The target is a cysteine dioxygenase from the fungus Lachnellula. Its site is a largely hydrophobic patch of β-strands and adjoining loops, approached here by an antibody Fv.

Target sequence: MKSYTSDPAHWSRFAHIDPSKQYTRNLVYSVPGVFNLLLLVWNPGKESPVHDHADAHCLMKIMKGSLVESRFAIPSRPGEQGPLLQTARKEFGSDQVTYMADVLGLHAISNPHPTEHAMSLHLYTPPNAALRGCNVYDMRNGEVRHVRQDMYDSVGGRVGM

Starting Fv: VH: QVQLQQPGAELVKPGASVKLSCKASGYTSFLSTMNWVKQRPGQGLEWIGNIFVTFGGANYNEKFKRKATLTVDTSSSTAYMQLSSLTSDDSAVYYCVRWVYLEEFKDYWGQGTLVTVSA VL: DIVMTQAAPSVSVTPGESVSISCRSSKSVLDELGVSELYWFLQRPGQSPQLLIYRASNRASGVPDRFSGSGSGTAFTLRISRVEAEDVGVYYCLQASQFPWTFGAGTKLELK

The two are predicted to dock like this:
């Protein structure tokens, strides 16, 4: 537990940067059918799309820097109800943890720092997004599309997998 | 450190149902699952399914999907398996097994409940 | 379903000698990280099973170093050196790479 929760130096071998992307997704650990543990490295000023969690539970811990979580209501008629309704916005600093699941809505994560990377550790249980993907939503009109989540920028510290 | 308590035996009639309990004591992690395993007398082990102890999601072996129902009561740290429409093929020892997935893989086994289906 | 095959239903060994027990899977049991999700259990007479080896080659806590596991993908071996009377029982392999998790039929270890 300690090596997964407290020492950023233990995570550096998984922390791959790709400036062409908003962030990298690095698979650190997995128990098939039970959970996936990912390290995300966020480029300065970059963000995730607004997304759901495919009926899974997500815990996010900040490992370096700060991240902003914005939460949104799930539209009952996607694309027909206009812009998504933001329901919360909160900044999380190093070692802070947030929990998300679809019963709580949608969220997007952003690194607002203009020059510094941020890192977060994500636990997904069960690992439904890796098996069946998840939905992303256009913030401006609420339109939804389905995306795959079974591709990683690194696996066990190895790029090109 | 983790202990799992199961009743020792259940005697039931064909066609009835039985609800087997497995009470946990000691540390419980968010990531642990409770698994159920069947062993007929003198035979091997079969995995029935598992359930996440903190949020109740279950996975079933298709062979047992219409036979077994897994539930958990987090307030009492007790997992349950209900077996329905009992036949002589259901006579077996049923183990609960807690799987813990951090740093080291750990398993904790109950002593098993002997279910006997008798006319 | 992944079928786990333990070809020998029993093995006999003289106390103090070594024995190997094999297990093969019908499909690879590698997970996304390239780790073999293969487990070995011992069930002694009248007892619940206990874990000996997790993820093909790692000894569980409290398991003597005379137990070792090897193999990858589809073929696995449990080796027991310096066999003692307390090692008598049935050895099962289990795959946990995909649901349903499946056991081998078991290999009974007996002393000569």
């Amino acid at each position: 537990m300690k090596s997964y929760t407290s020492d950023p130096a233990h995570w550096s071998r998984f922390a791959h940067i790709d400036p062409s992307k908003q962030y990298t997704r690095n698979l650190v650990y997995s128990v098939p059918g039970v959970f996936n543990l990912l390290l995300l490295v966020w480029n300065p000023g970059k963000e995730s799309p607004v997304h759901d969690h495919a009926d899974a539970h997500c815990l996010m811990k900040i490992m370096k820097g700060s991240l902003v979580e914005s939460r949104f209501a799930i539209p009952s008629r996607p694309g027909e109800q206009g812009p998504l309704l933001q329901t919360a916005r909160k900044e999380f600093g190093s070692d802070q943890v947030t929990y998300m699941a679809d019963v709580l809505g949608l969220h997007a994560i952003s690194n607002p720092h203009p020059t510094e990377h941020a890192m977060s550790l994500h636990l997904y249980t069960p690992p439904n997004a890796a098996l069946r993907g998840c939905n992303v939503y256009d913030m401006r009109n609420g339109e939804v599309r389905h995306v795959r989540q079974d591709m990683y920028d690194s696996v066990g510290g190895r790029v090109g997998m | 450190q983790v202990q799992l308590q199961q009743p020792g035996a259940e005697l039931v009639k064909p066609g009835a149902s039985v609800k087997l309990s497995c009470k946990a004591s000691g540390y419980t992690s968010f990531l642990s699952t409770m698994n159920w395993v069947k062993q007929r007398p003198g035979q091997g082990l079969e995995w029935i399914g598992n359930i996440f102890v903190t949020f109740g999601g279950a996975n079933y072996n298709e062979k047992f999907k219409r036979k077994a129902t897994l539930t958990v009561d987090t307030s009492s740290s007790t997992a349950y398996m209900q077996l329905s429409s009992l036949t002589s093929d259901d006579s077996a020892v049923y183990y609960c097994v807690r799987w813990v997935y951090l740093e080291e893989f750990k398993d904790y086994w109950g002593q098993g409940t002997l279910v006997t289906v008798s006319a | 379903d992944i079928v786990m095959t333990q070809a020998a239903p029993s093995v006999s060994v003289t106390p103090g000698e070594s024995v190997s027990i094999s297990c093969r899977s019908s499909k690879s049991v590698l997970d996304e990280l390239g780790v073999s999700e293969l487990y070995w259990f011992l069930q002694r007479p009248g007892q619940s099973p206990q874990l000996l080896i997790y993820r093909a080659s790692n000894r569980a806590s409290g398991v003597p170093d005379r137990f070792s596991g090897s193999g990858s993908g589809t073929a696995f071996t449990l080796r027991i050196s310096r066999v003692e009377a307390e090692d008598v029982g049935v050895y099962y392999c289990l795959q946990a790479s995909q649901f349903p998790w499946t056991f081998g039929a078991g290999t009974k270890l007996e002393l000569k």

All structures were computed, and changes in binding reflect a model's assessment of each interface rather than measurements. Numbering runs sequentially along each chain. Antibody residues are marked VH or VL, and unmarked residues are the target's. Each candidate was compared with the parent sequence, the best design up to that point.

The first candidate, VH T33→D/VL E37→R, replaced a threonine that grazed V34 and a glutamate that lay against P32. It was predicted to associate far less readily than the parent sequence. No reliable pose emerged, perhaps because the new charges suited this nonpolar loop poorly.

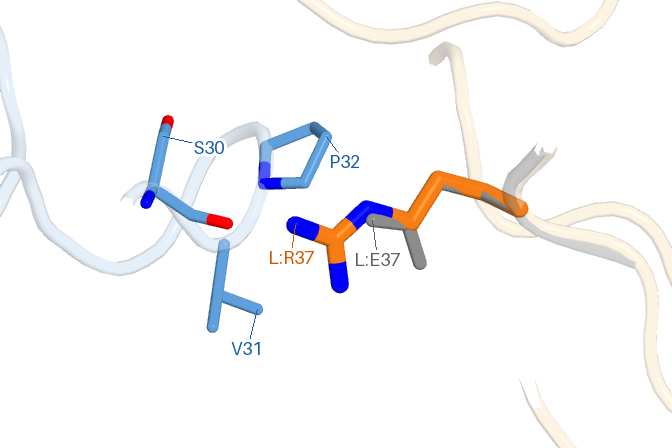
VL E37→R, overlaid on the parent's pose near S30, V31 and P32, with old side chains gray, new ones orange and target residues blue. The close-ups each come from a single predicted structure, whose polar contacts are dashed; the discussion ignores those that don't recur across predictions.

VH F30→L/VH F55→H changed two rings, the first packed against L59, L123 and T125, the second against H57, T125 and P126. The variant was expected to fall short of the parent. Its placement was uncertain, and smaller or more polar side chains may have covered these strands less well.

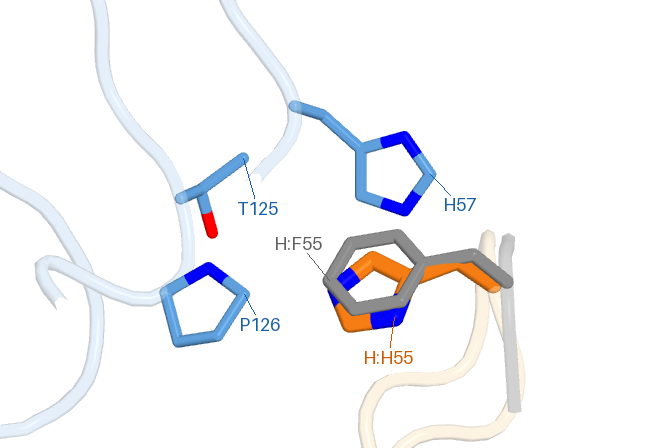
VH F55→H beside H57, T125 and P126.

VH T33→R/VL R55→K altered the threonine near V34 and an arginine that packed on Y29 and hydrogen-bonded to both Y29 and the S30 backbone. Predicted binding was much looser, with no dependable pose. Lysine keeps the charge but lacks arginine's flat, multi-donor guanidinium, although the bulk added at VH 33 could also have been responsible.

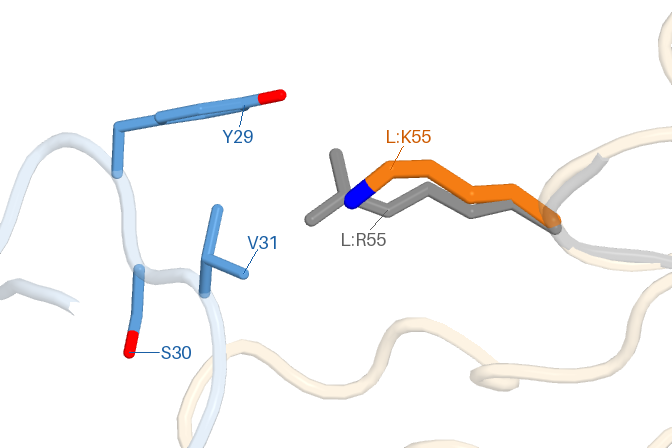
VL R55→K, overlaid on the parent's pose near Y29, S30 and V31.

In VH L31→I/VH T54→V, the leucine had rested on F35 and L123, while the threonine had no steady contact. The modelled variant associated more readily and became the parent sequence. VH I31 kept those partners and added T125, VH F30 gained H57, and VH V54 stayed clear of the target. Isoleucine's branching may have fitted the strands better, but neither substitution was tested alone.

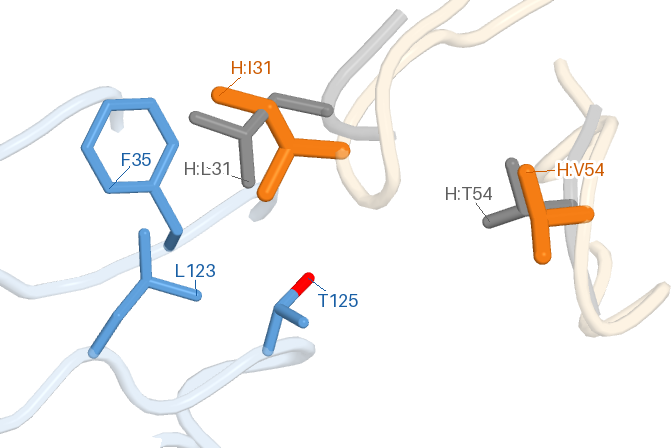
VH L31→I/VH T54→V with F35, L123 and T125.

VH F30→E/VL S97→L replaced a ring now lying on H57, L59, Y99 and T125, and a serine that brushed P32. Given these substitutions, weaker binding was expected. The glutamate made no lasting contact, VL L97 still only brushed P32, and VH L102 lost Y4. A carboxylate was probably a poor exchange for broad aromatic packing.

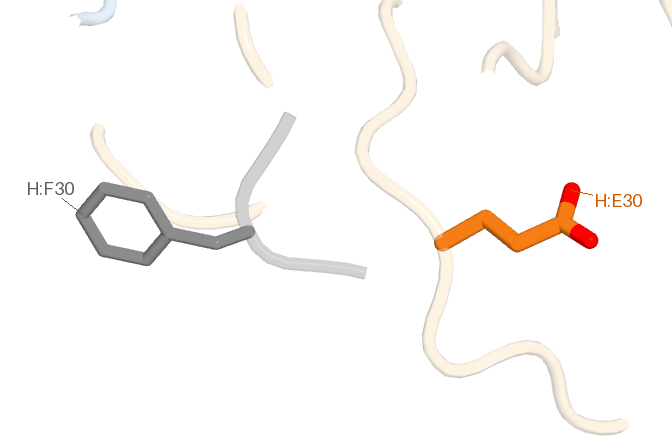
VH F30→E, with the parent overlaid on the new pose and no target residue near enough to draw.

Next came VH F55→Y/VH Y101→M/VL L33→I. The old residues touched, respectively, H57, T125 and P126; V31, V34 and F35; and L27 through S30 plus V155. Binding was predicted to be on par with the parent, which was retained. VH Y55 kept its packing and hydrogen-bonded to T125. VH M101 lost V34 and F35 but made a backbone hydrogen bond to Y29, and VL I33 lost V28. Gains and losses may have cancelled.

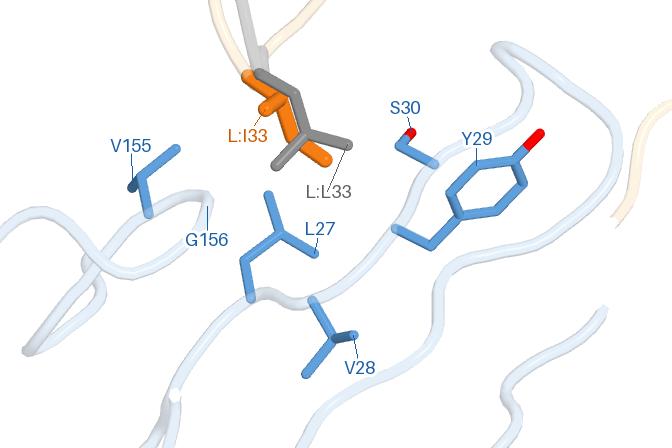
VL L33→I among L27, V28, Y29, S30 and V155.

VH F30→S/VL R55→Y exchanged the ring on H57, L59, Y99 and T125 and the arginine bonded to Y29 and S30. The model had this candidate associating far less readily and could not place it with confidence. Serine offers little packing surface, and tyrosine cannot reproduce arginine's hydrogen bonding, so both regions plausibly suffered.

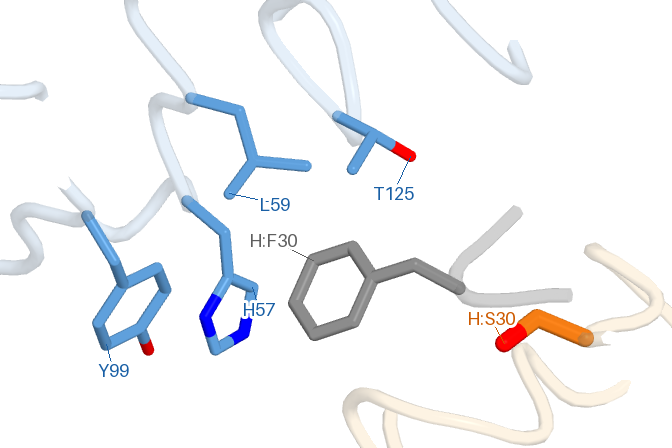
VH F30→S, overlaid on the parent's pose near H57, L59, Y99 and T125.

VH Y101→P/VL F99→W involved the tyrosine on V31, V34 and F35 and a phenylalanine against G33. The variant was expected to fall well short of the parent, and its pose was unresolved. Proline may have distorted CDR-H3, or tryptophan may have crowded the target's loop.

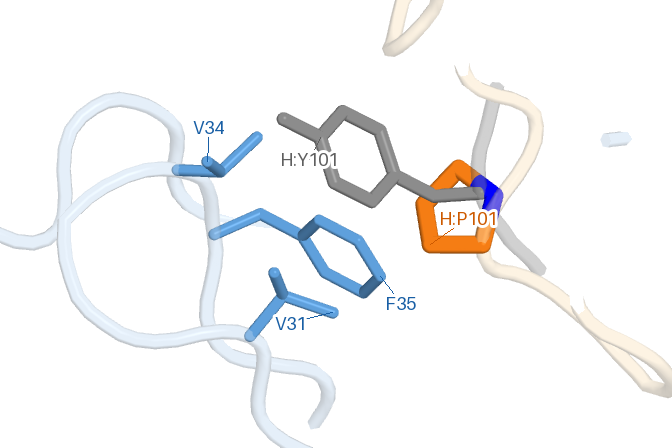
VH Y101→P near V31, V34 and F35.

VL D31→Y/VL R55→Y replaced an aspartate against P32 and, again, the arginine at Y29 and S30. Predicted binding was much looser, without a trustworthy pose. Every replacement of VL R55 had accompanied a large loss, suggesting that it helped position the Fv, though it was never changed alone.

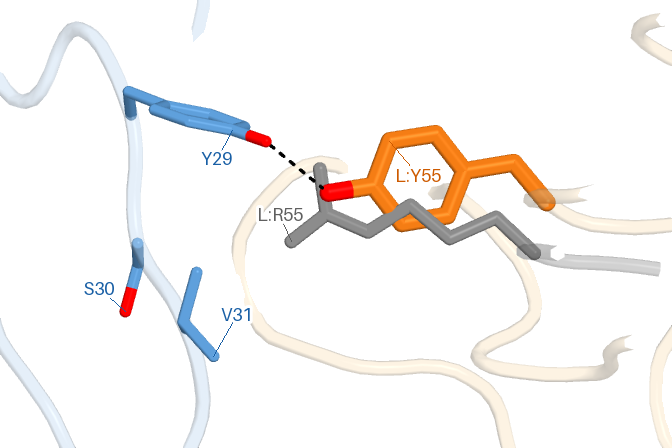
VL R55→Y beside Y29, S30 and V31.

VH Y101→L/VH L102→I changed neighbors in CDR-H3, the tyrosine on V31, V34 and F35 and the leucine on Y4, Y29 and F35. Modelled association was far poorer, and no clear pose formed. Since methionine had been tolerated at VH 101, losing the ring was an incomplete explanation. Branched replacements may have fitted this stretch badly.

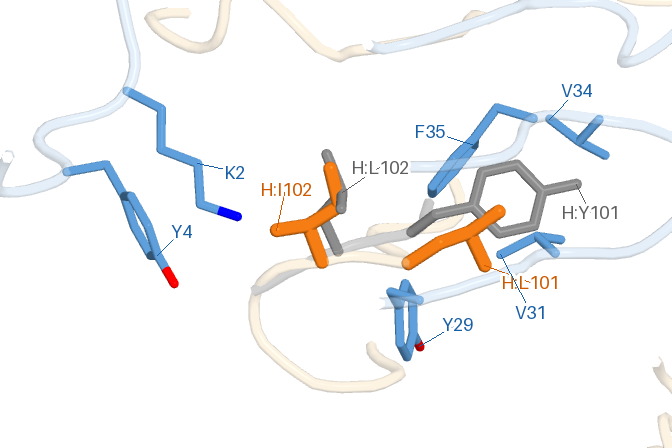
VH Y101→L/VH L102→I among Y4, Y29, V31, V34 and F35.

VH F55→L/VH L102→N removed the ring on H57, T125 and P126 and the leucine on Y4, Y29 and F35. Given this pair, binding was expected to drop sharply. The complex could not be placed reliably. Leucine lacks the ring's flat face, and asparagine probably put a polar amide where aromatic neighbors favored hydrocarbon.

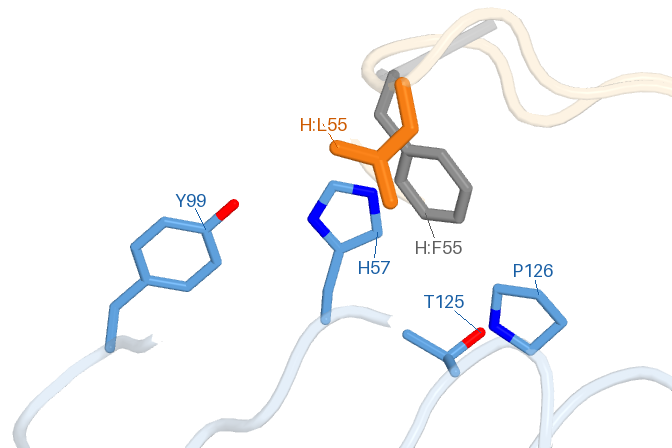
VH F55→L, overlaid on the parent's pose near H57, Y99, T125 and P126.

In VH E103→R/VH F105→L, the glutamate had packed against Y4 and the phenylalanine had skimmed Y29. Predicted binding was about level, so the parent stayed. VH R103 only grazed Y4, and VH L105 had no steady partner. VH L102 also lost Y29 and F35, and VL W101 lost V34. The contacts did not explain why this cost so little.

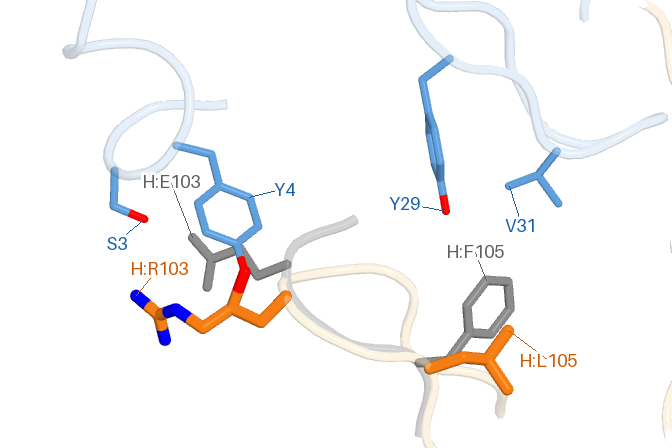
VH E103→R/VH F105→L near S3, Y4, Y29 and V31.

VH E103→Y/VL E37→M replaced glutamates that touched Y4 and P32, respectively. The variant was predicted to associate about as readily as the parent and was not carried forward. VH Y103 kept Y4, while VL M37 lay on both V31 and P32. That added nonpolar contact may have been offset as VL R55 lost its Y29 packing and its bond to the S30 backbone.

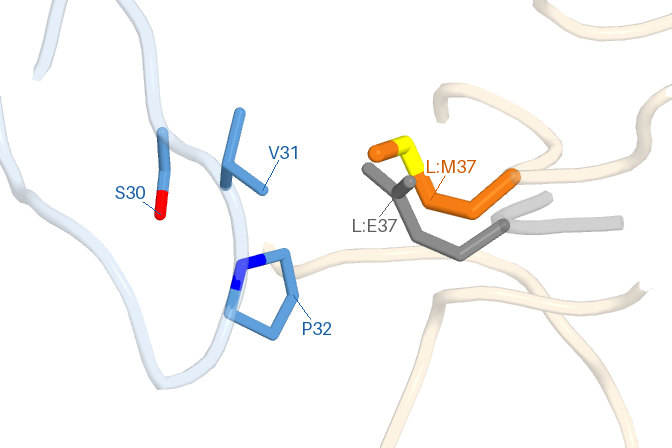
VL E37→M beside S30, V31 and P32.

VH I31→D/VL D31→E altered the isoleucine on F35, L123 and T125 and the aspartate against P32. The candidate was expected to bind far more weakly, and it yielded no credible pose. The likelier cause was VH D31, since burying a carboxylate against phenylalanine and leucine strips away its water without compensation.

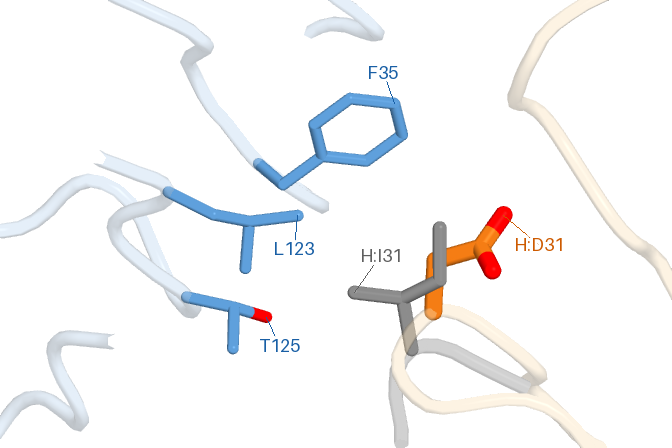
VH I31→D, overlaid on the parent's pose near F35, L123 and T125.

VH S29→N/VH F52→L/VL F99→L changed a serine without steady contacts, a ring on V34 and P126, and the ring against G33. Predicted binding was tighter, making this the new parent sequence. The pose shifted: VH L52 lay on F35 and T125, and VL L99 on G33 and V34, while VH N29 remained free. VH Y101 gained Y29 and VL W101 gained V31, whereas VH F30 lost H57 and T125, and VH L102 lost F35. The smaller leucines may have let the Fv settle differently around the target's loop.

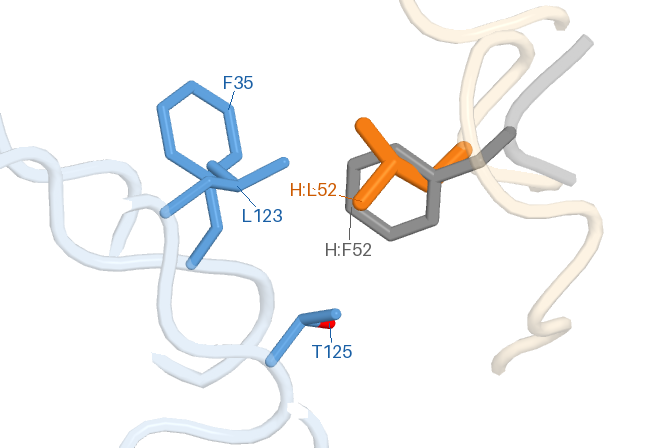
VH F52→L near F35, L123 and T125, with the parent overlaid on the new pose.

In VH Y101→W/VL E32→V, the tyrosine had packed on Y29, V31 and F35, and the glutamate had touched L27 and hydrogen-bonded to S30, N36 and Y152. The modelled variant associated less readily. Tryptophan kept the tyrosine's partners, but valine kept only L27, and VH L102 lost Y29. The missing hydrogen bonds offered the simplest explanation, although the larger ring may have contributed.

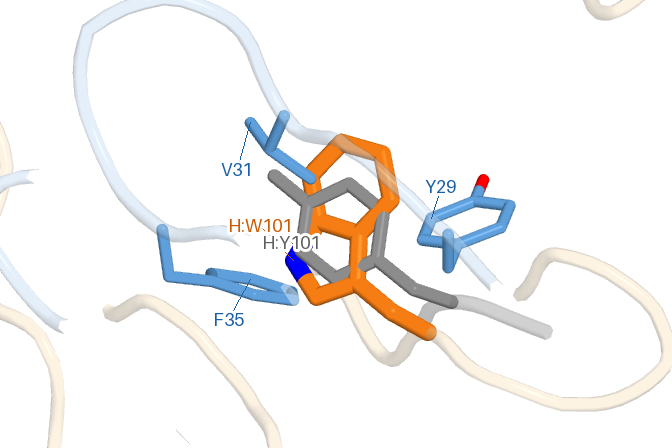
VH Y101→W against Y29, V31 and F35.

VH D107→S/VL Q98→V replaced residues with no steady target contact. The variant was expected to surpass the parent and was carried forward. Neither new residue engaged the target, while VL E32 lost L27 and VL L99 lost V34. The contacts did not account for the gain, which may have come from changes in loop shape.

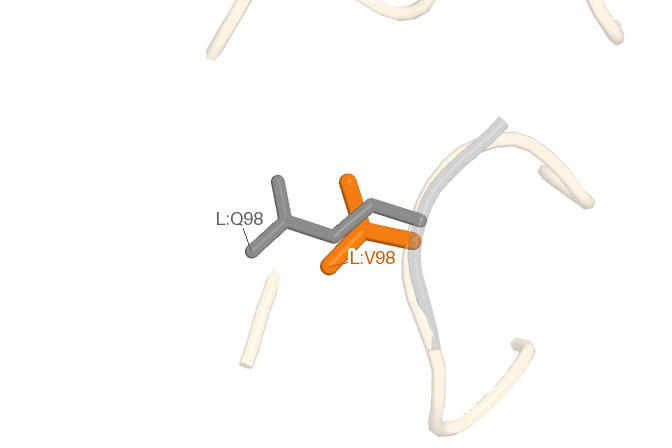
VL Q98→V, with no target residue near enough to draw.

That candidate was the best overall, combining VH S29→N/L31→I/F52→L/T54→V/D107→S with VL Q98→V/F99→L. It was predicted to bind far better than the starting Fv, with moderate confidence in its interface.

Final Fv: VH: QVQLQQPGAELVKPGASVKLSCKASGYTNFISTMNWVKQRPGQGLEWIGNILVVFGGANYNEKFKRKATLTVDTSSSTAYMQLSSLTSDDSAVYYCVRWVYLEEFKSYWGQGTLVTVSA VL: DIVMTQAAPSVSVTPGESVSISCRSSKSVLDELGVSELYWFLQRPGQSPQLLIYRASNRASGVPDRFSGSGSGTAFTLRISRVEAEDVGVYYCLQASVLPWTFGAGTKLELK

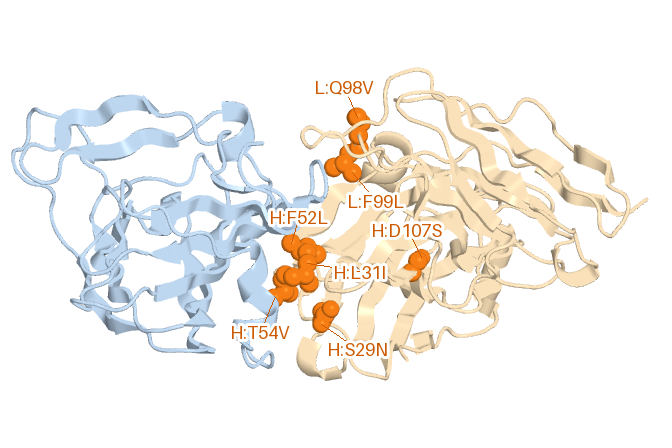
The final complex, with the target pale blue, the Fv pale orange and side chains that differ from the start as orange spheres.

For this target, the predictions favored a mostly hydrophobic binder with selected polar contacts. On the strands, they favored aliphatic VH I31 and VH L52 against F35 and nearby L123 or T125, and a phenylalanine or tyrosine at VH 55 by H57 and T125. VH F30 was best left aromatic, though its partners moved to M1, Y4 and L121. Around Y29 and V31, the favored design placed VH Y101, VH L102 and VL W101, with VL L33 on L27 and V155 and a compact VL L99 at G33. The clearest polar preference was VL R55, hydrogen-bonded to Y29 and the S30 backbone. Support for VL E32 was weaker, since its bonds were not evident in the final interface.

The predictions disfavored charged or small polar residues at VH 30, 31 and 102, charges at VH 33, proline at VH 101 and replacement of VL R55. Because substitutions always came in groups, each of these preferences remained an inference.